# Tuning a nanobody interface, one residue at a time

The target is platelet-activating factor acetylhydrolase IB subunit beta-like, from Psyllidae.

Target sequence: MSQHEQHLLLAKESEPDVIFIGDTVLNYLGQTQTWRELFEPLHCINFSIGFEKIQNTLWRIEDGILDNIKPKVVVILVGSNNVSDSPENIADGIIELVRVVQSKLPSAYIVLTELLPRGRNRNPLWEKFFAVNKLLK

Starting nanobody, numbered sequentially rather than by an antibody scheme: QVQLQESGGGLVQPGGSLRLSCAASGTTVKNSYLGWYRQAPGKERELVASILSRGSTFYAESVEGRFTISRDNVKNTLYLQMNSLKPEDTAMYYCRDIYRKSWGQGTQVTVSS

Predicted complex (target, then binder):
Amino acid sequence: MSQHEQHLLLAKESEPDVIFIGDTVLNYLGQTQTWRELFEPLHCINFSIGFEKIQNTLWRIEDGILDNIKPKVVVILVGSNNVSDSPENIADGIIELVRVVQSKLPSAYIVLTELLPRGRNRNPLWEKFFAVNKLLK
Amino acid sequence: QVQLQESGGGLVQPGGSLRLSCAASGTTVKNSYLGWYRQAPGKERELVASILSRGSTFYAESVEGRFTISRDNVKNTLYLQMNSLKPEDTAMYYCRDIYRKSWGQGTQVTVSS
Repeated sequence: MSQHEQHLLLAKESEPDVIFIGDTVLNYLGQTQTWRELFEPLHCINFSIGFEKIQNTLWRIEDGILDNIKPKVVVILVGSNNVSDSPENIADGIIELVRVVQSKLPSAYIVLTELLPRGRNRNPLWEKFFAVNKLLK
Repeated sequence: QVQLQESGGGLVQPGGSLRLSCAASGTTVKNSYLGWYRQAPGKERELVASILSRGSTFYAESVEGRFTISRDNVKNTLYLQMNSLKPEDTAMYYCRDIYRKSWGQGTQVTVSS
């Protein structure tokens, strides 16, 4: 059973107050002791899948992971793997994802998280993520 | 009532090109979230390319650099330009209005020597 299929089942059987939608960064958060101690007791579900690009996350939402839940808060961090896309393309993809989430969950409060720097030192990817974050204002 | 009609498929040799068209009615392609999907025999339908409401485009890794999605707002038509075609691109190709979950009937692309 794929991780997406597991998430679809979980969504049908749960009433989460907070959900997380993301890729590698948020997926790793869900594997930490911090997640188990602080977020699970608060009725949080992490729908993040590692190594996804924005277009993959958009597809999963359209495939129904949000259709049977009414969370109060949605935390979003996507785009970290779209390394070949322009900053404008990444920003547009993030904006579209937020619009889809808002359309499916009109009462939810959306927390859009900035892209995080990757690598030890300032590098071209760091500059790309900075540009995306600036476009999202 | 959204209707989507694909055309432009056919038989082509490896390395060849095709342009698929998807004529839309009951909706406009301008500012819509649209995509091309494909389904090979015995496989699940997969996203190939999408064009977002703001015009940005995204591609599956398997077609990046070879395929280009675009739209013509005057003709109300979505396109998929397919270059450097490979046998593994053989599939039924569908266009979709993703927000309305509408599908076209499909057009067959066969890449064979």

All structures and binding changes here are computed predictions, not measurements.

## 1. Ser56Asn

Think of Ser56Asn as a predicted downgrade to binding. In the starting design, our current lead, this CDR2 serine nestles against the target's helical residues Asn89 and Asp92 and hydrogen-bonds to both. Asparagine can also form hydrogen bonds, but its longer side chain may not fit. The mutant cannot be placed reliably on the target, so we keep serine.

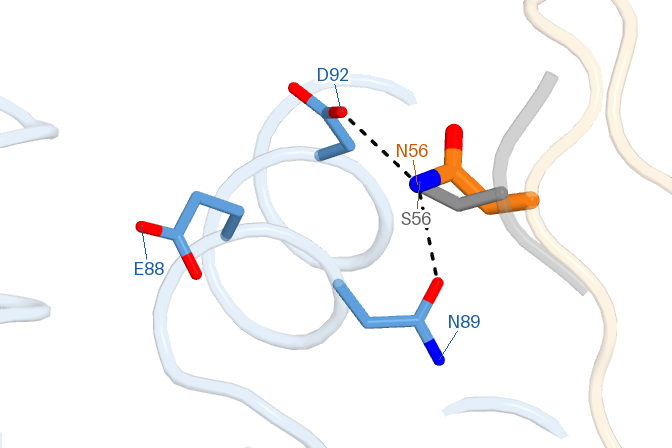
Ser56Asn beside target Glu88, Asn89 and Asp92, with the old side chain gray, the new one orange and target residues blue. The close-ups each come from a single predicted structure, whose polar contacts are dashed; the description keeps to bonds found in a majority of the models.

## 2. Arg54Ala

Arg54Ala on the binder brings predicted binding down relative to the current lead. This CDR2 arginine rests against target Asp92 and forms a salt bridge with it, although it also lies near the positive target Arg99. Alanine removes both attraction and repulsion, and no dependable binding arrangement emerges. The salt bridge seems worth the unfavorable neighbor, and arginine stays.

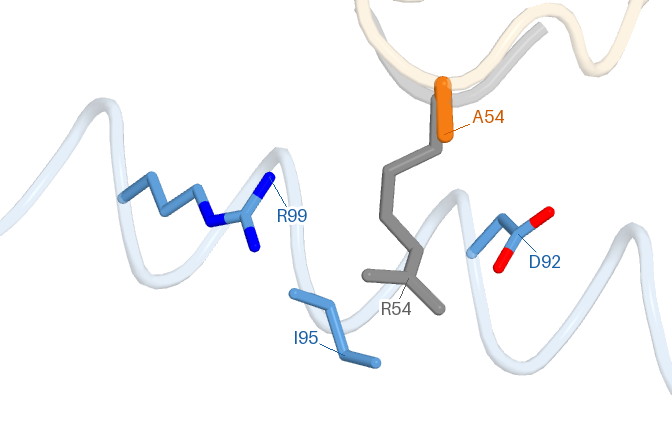
Arg54Ala with target Asp92, Ile95 and Arg99.

## 3. Lys101Tyr

Following Lys101Tyr, the target is expected to be bound better than by the current lead. The CDR3 lysine sits close to target Lys104, pairing two positive charges. Tyrosine is neutral and hydrogen-bonds to that residue instead, so relief of repulsion is a plausible explanation. Elsewhere, binder Tyr33 gains a hydrogen bond to target Glu62, while binder Glu61 loses its salt bridge to target Lys53. This mutant becomes the current lead.

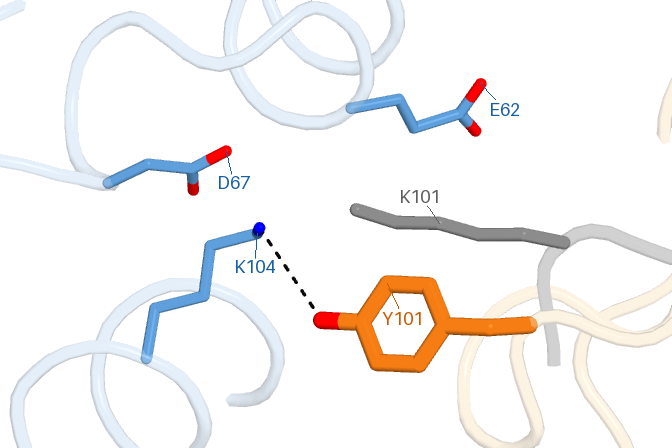
Lys101Tyr with target Glu62, Asp67 and Lys104.

## 4. Ser56Asp

With Ser56Asp, the binder appears in the model to bind the target much less tightly. Serine's hydrogen bonds to target Asn89 and Asp92 are at stake again, and the mutant's position on the target is uncertain. Aspartate probably shares asparagine's size problem while adding a negative charge beside Asp92. We retain serine.

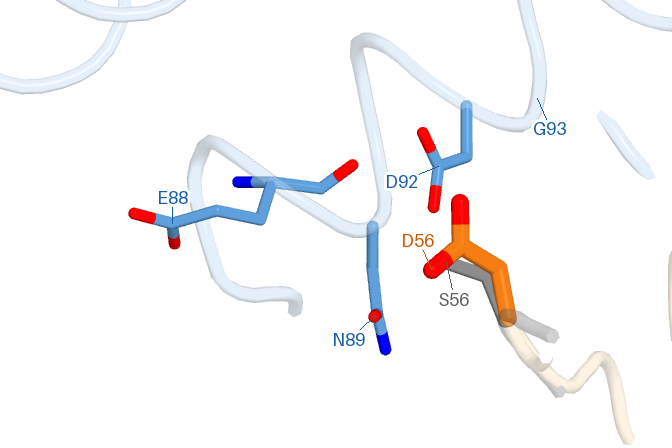
Ser56Asp, laid onto the earlier design's pose, with target Glu88, Asn89, Asp92 and Gly93.

## 5. Phe58Leu

The Phe58Leu mutant should, by prediction, bind the target about as well as the current lead. The CDR2 phenylalanine lies across target Gln55, Asp85, Asn89 and Gly93. Leucine keeps the Gln55 contact and trades the others for target Ile54, while binder Leu52 picks up target Asp92. A sizeable hydrophobic side chain seems sufficient here, even without a ring. With no clear gain, phenylalanine stays.

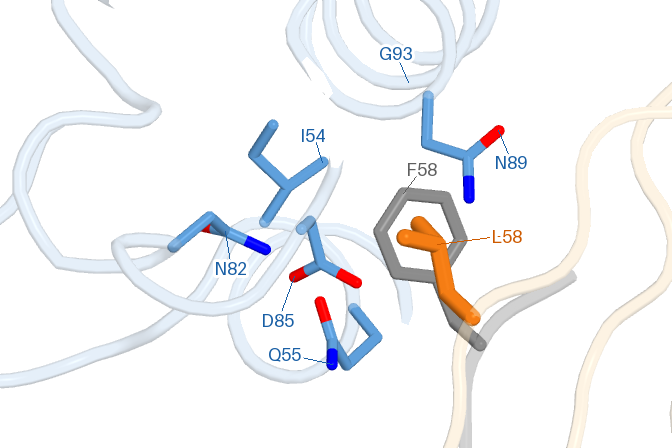
Phe58Leu with target Ile54, Gln55, Asp85, Asn89 and Gly93.

## 6. Phe58Lys

For the Phe58Lys mutant, predicted binding to the target deteriorates sharply. The ring that covers target Gln55, Asp85, Asn89 and Gly93 gives way to a flexible, charged chain, and the model finds no convincing complex. Since leucine is tolerated, the likely problem is putting a charge where nonpolar packing is needed. The replacement is dropped.

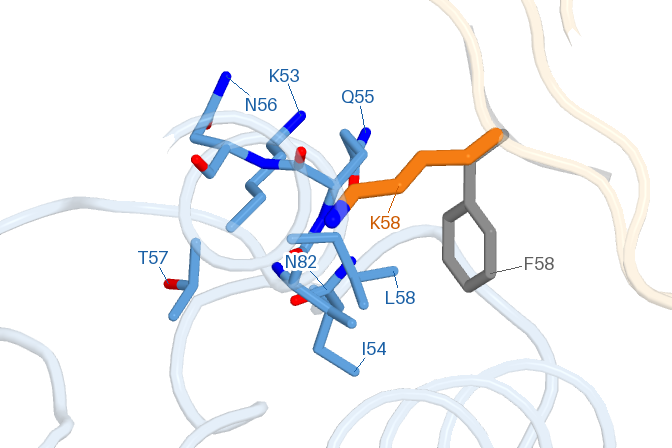
Phe58Lys, laid onto the earlier design's pose, with target Lys53, Ile54, Gln55 and Leu58.

## 7. Tyr33Phe

Think of Tyr33Phe as a downgrade to computed binding. In CDR1, Tyr33 presses against target Leu58, Glu96 and Val100 and hydrogen-bonds to target Glu62. Phenylalanine preserves the packing but lacks the hydroxyl group that makes the bond. This clean comparison suggests that the hydroxyl matters, so we keep tyrosine.

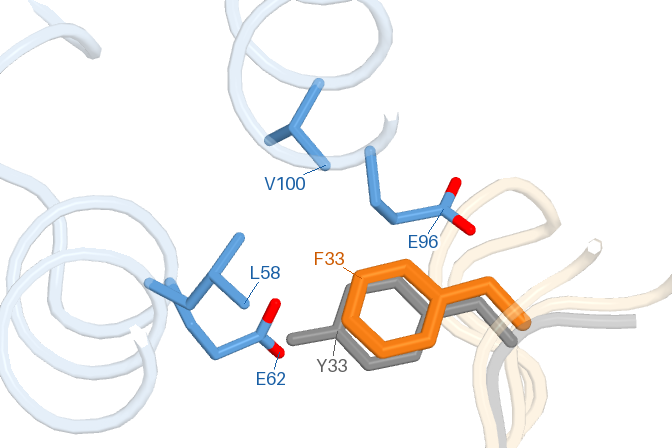
Tyr33Phe with target Leu58, Glu62, Glu96 and Val100.

## 8. Tyr33Ser

Tyr33Ser on the binder lowers expected binding compared with the current lead. Serine offers a hydroxyl without a ring: it hydrogen-bonds to target Glu96 instead of Glu62 and gives up tyrosine's packing.

The surroundings shift too. Binder Ser53 loses its backbone hydrogen bond to target Glu96, binder Arg96 takes over from Ile98 against target Glu62, and binder Tyr101 touches and hydrogen-bonds to target Asp67. These new contacts apparently fail to compensate, and tyrosine remains.

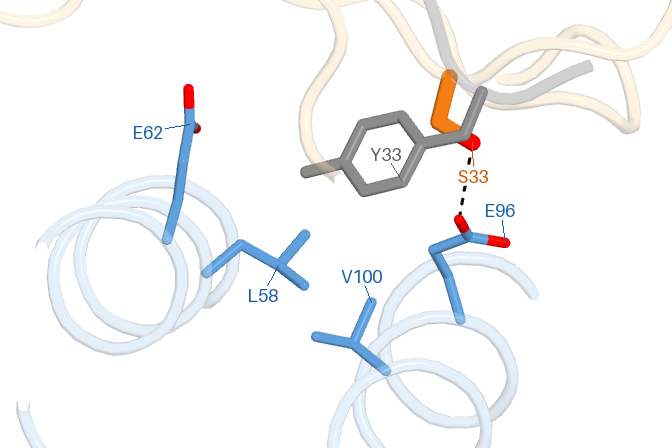
Tyr33Ser with target Leu58, Glu62, Glu96 and Val100.

## 9. Ser53Lys

Following Ser53Lys, the target is predicted to be bound far worse than by the current lead. This CDR2 serine hydrogen-bonds to target Glu96 through both its backbone and its side chain. Lysine could in principle pair with a glutamate, yet the mutant has no trustworthy placement. It may be too long for such a close contact, and target Arg99 nearby could repel it. We discard the replacement.

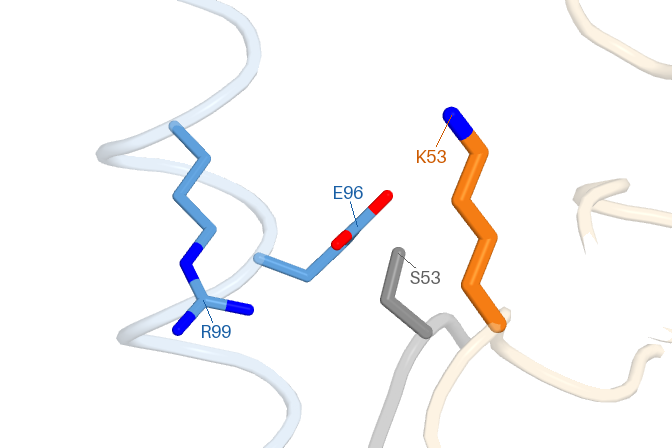
Ser53Lys with target Glu96 and Arg99.

## 10. Ser53Thr

With Ser53Thr, the modelled binder appears to hold the target more tightly. Threonine keeps both of serine's hydrogen bonds to target Glu96, so the contacts alone do not explain the gain. Its extra methyl group may help hold the hydroxyl in position. This mutant, which also carries Tyr101, becomes the current lead.

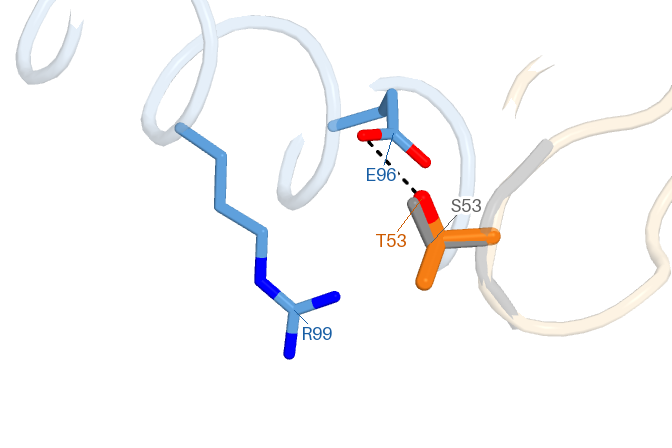
Ser53Thr with target Glu96 and Arg99.

## 11. Ile98Val

The Ile98Val mutant should bind the target more tightly than the current lead, according to the model. The CDR3 isoleucine by now only grazes target Glu62, whereas valine, one carbon smaller, sits against it. Binder Trp103, in the framework, also gains contact with target Trp59. Trimming the side chain may let the surfaces settle closer together. We carry valine forward into the current lead.

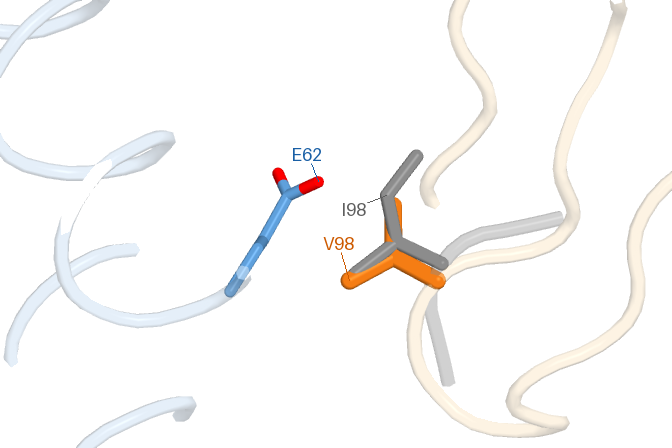
Ile98Val with target Glu62.

## 12. Arg96Lys

For the Arg96Lys mutant, computed binding persists essentially unchanged. Either residue at this CDR3 position forms a salt bridge with target Glu62, suggesting that positive charge matters more than exact shape. Binder Tyr101 gains packing against target Lys104, while binder Trp103 loses its contact with target Trp59. The current lead keeps arginine.

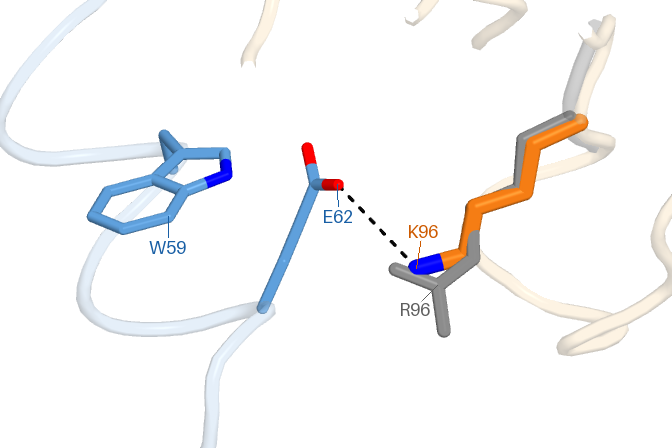
Arg96Lys with target Trp59 and Glu62.

## 13. Tyr101Glu

Think of Tyr101Glu as a roughly neutral replacement for predicted binding. In the current lead, tyrosine merely brushes target Ser103 and Lys104. Glutamate forms a salt bridge with Lys104, but at the interface's edge, competition from water may limit its value. This fits the idea that the earlier gain came mainly from removing the binder's lysine. Tyrosine stays.

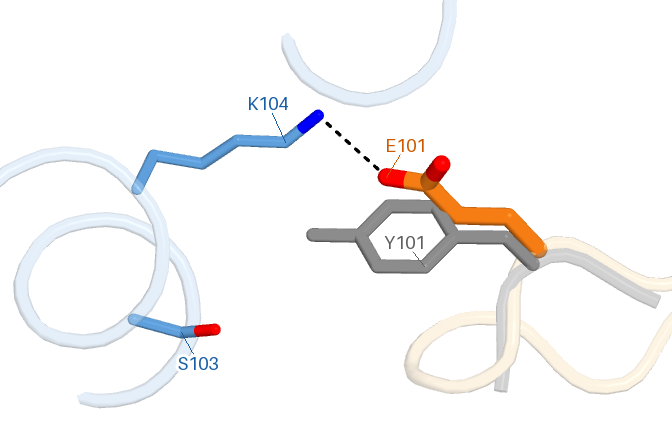
Tyr101Glu with target Ser103 and Lys104.

## 14. Tyr33His

Tyr33His on the binder sends modelled binding below that of the current lead. The smaller ring still meets target Leu58 and Glu96, but loses Val100 and hydrogen-bonds to Glu96 instead of Glu62.

Binder Thr53 also loses its backbone bond to target Glu96, and binder Tyr99 stops packing against target Glu96 and Arg99. A new salt bridge from binder Glu64 to target Lys53 seems insufficient compensation. We keep tyrosine, whose reach histidine apparently lacks.

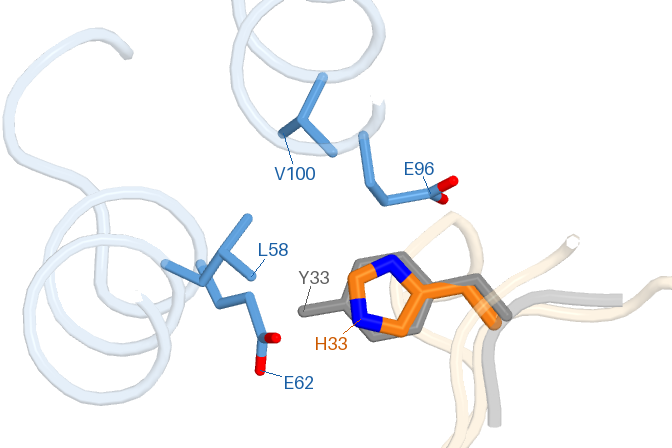
Tyr33His with target Leu58, Glu62, Glu96 and Val100.

## 15. Phe58Gly

Following Phe58Gly, the target is expected to be bound much more weakly than by the current lead. Glycine removes the side chain covering target Gln55, Asn89 and Gly93, and the model cannot place the mutant with confidence. An empty space, perhaps with a looser CDR2 backbone, is the likely cause. Phenylalanine stays.

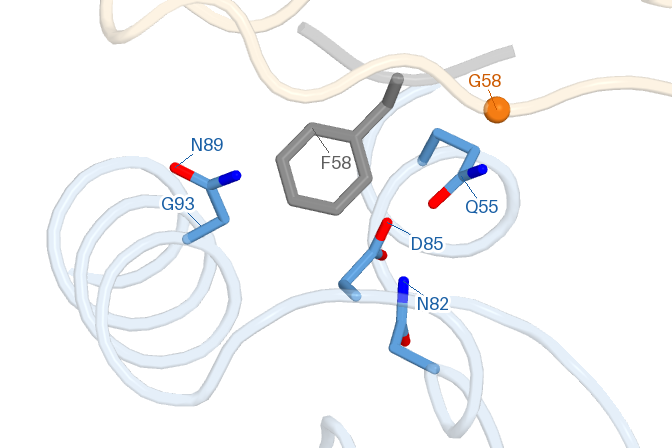
Phe58Gly with target Gln55, Asn89 and Gly93.

## The resulting design

The best design combines Ser53Thr, Ile98Val and Lys101Tyr. Its predicted binding is far better than the starting nanobody's, although its modelled interface carries only moderate confidence.

Final sequence: QVQLQESGGGLVQPGGSLRLSCAASGTTVKNSYLGWYRQAPGKERELVASILTRGSTFYAESVEGRFTISRDNVKNTLYLQMNSLKPEDTAMYYCRDVYRYSWGQGTQVTVSS

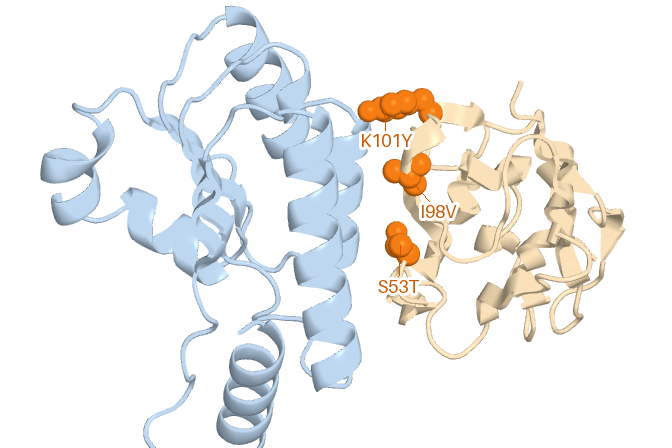
The whole final complex, with the target pale blue, the binder pale orange and side chains that differ from the start shown as orange spheres.

## What this target wants

The predictions favor a CDR2 fitted closely to the helix bearing target Asn89, Asp92 and Glu96. On the binder, that means small hydroxyl side chains, threonine at 53 and serine at 56, with Arg54 pairing with target Asp92. Binder position 58 needs hydrophobic bulk, either phenylalanine or leucine.

At binder position 33, they favor tyrosine, which both covers target Leu58 and Val100 and reaches target Glu62. That glutamate also suits a compact valine at binder position 98 and either arginine or lysine at 96. Binder position 101 accepts tyrosine or glutamate.

The predictions argue against lysine at binder positions 53, 58 and 101, asparagine or aspartate at 56, and stripping the side chain at 54 or 58. They also discourage giving up either the ring or the hydroxyl of binder Tyr33.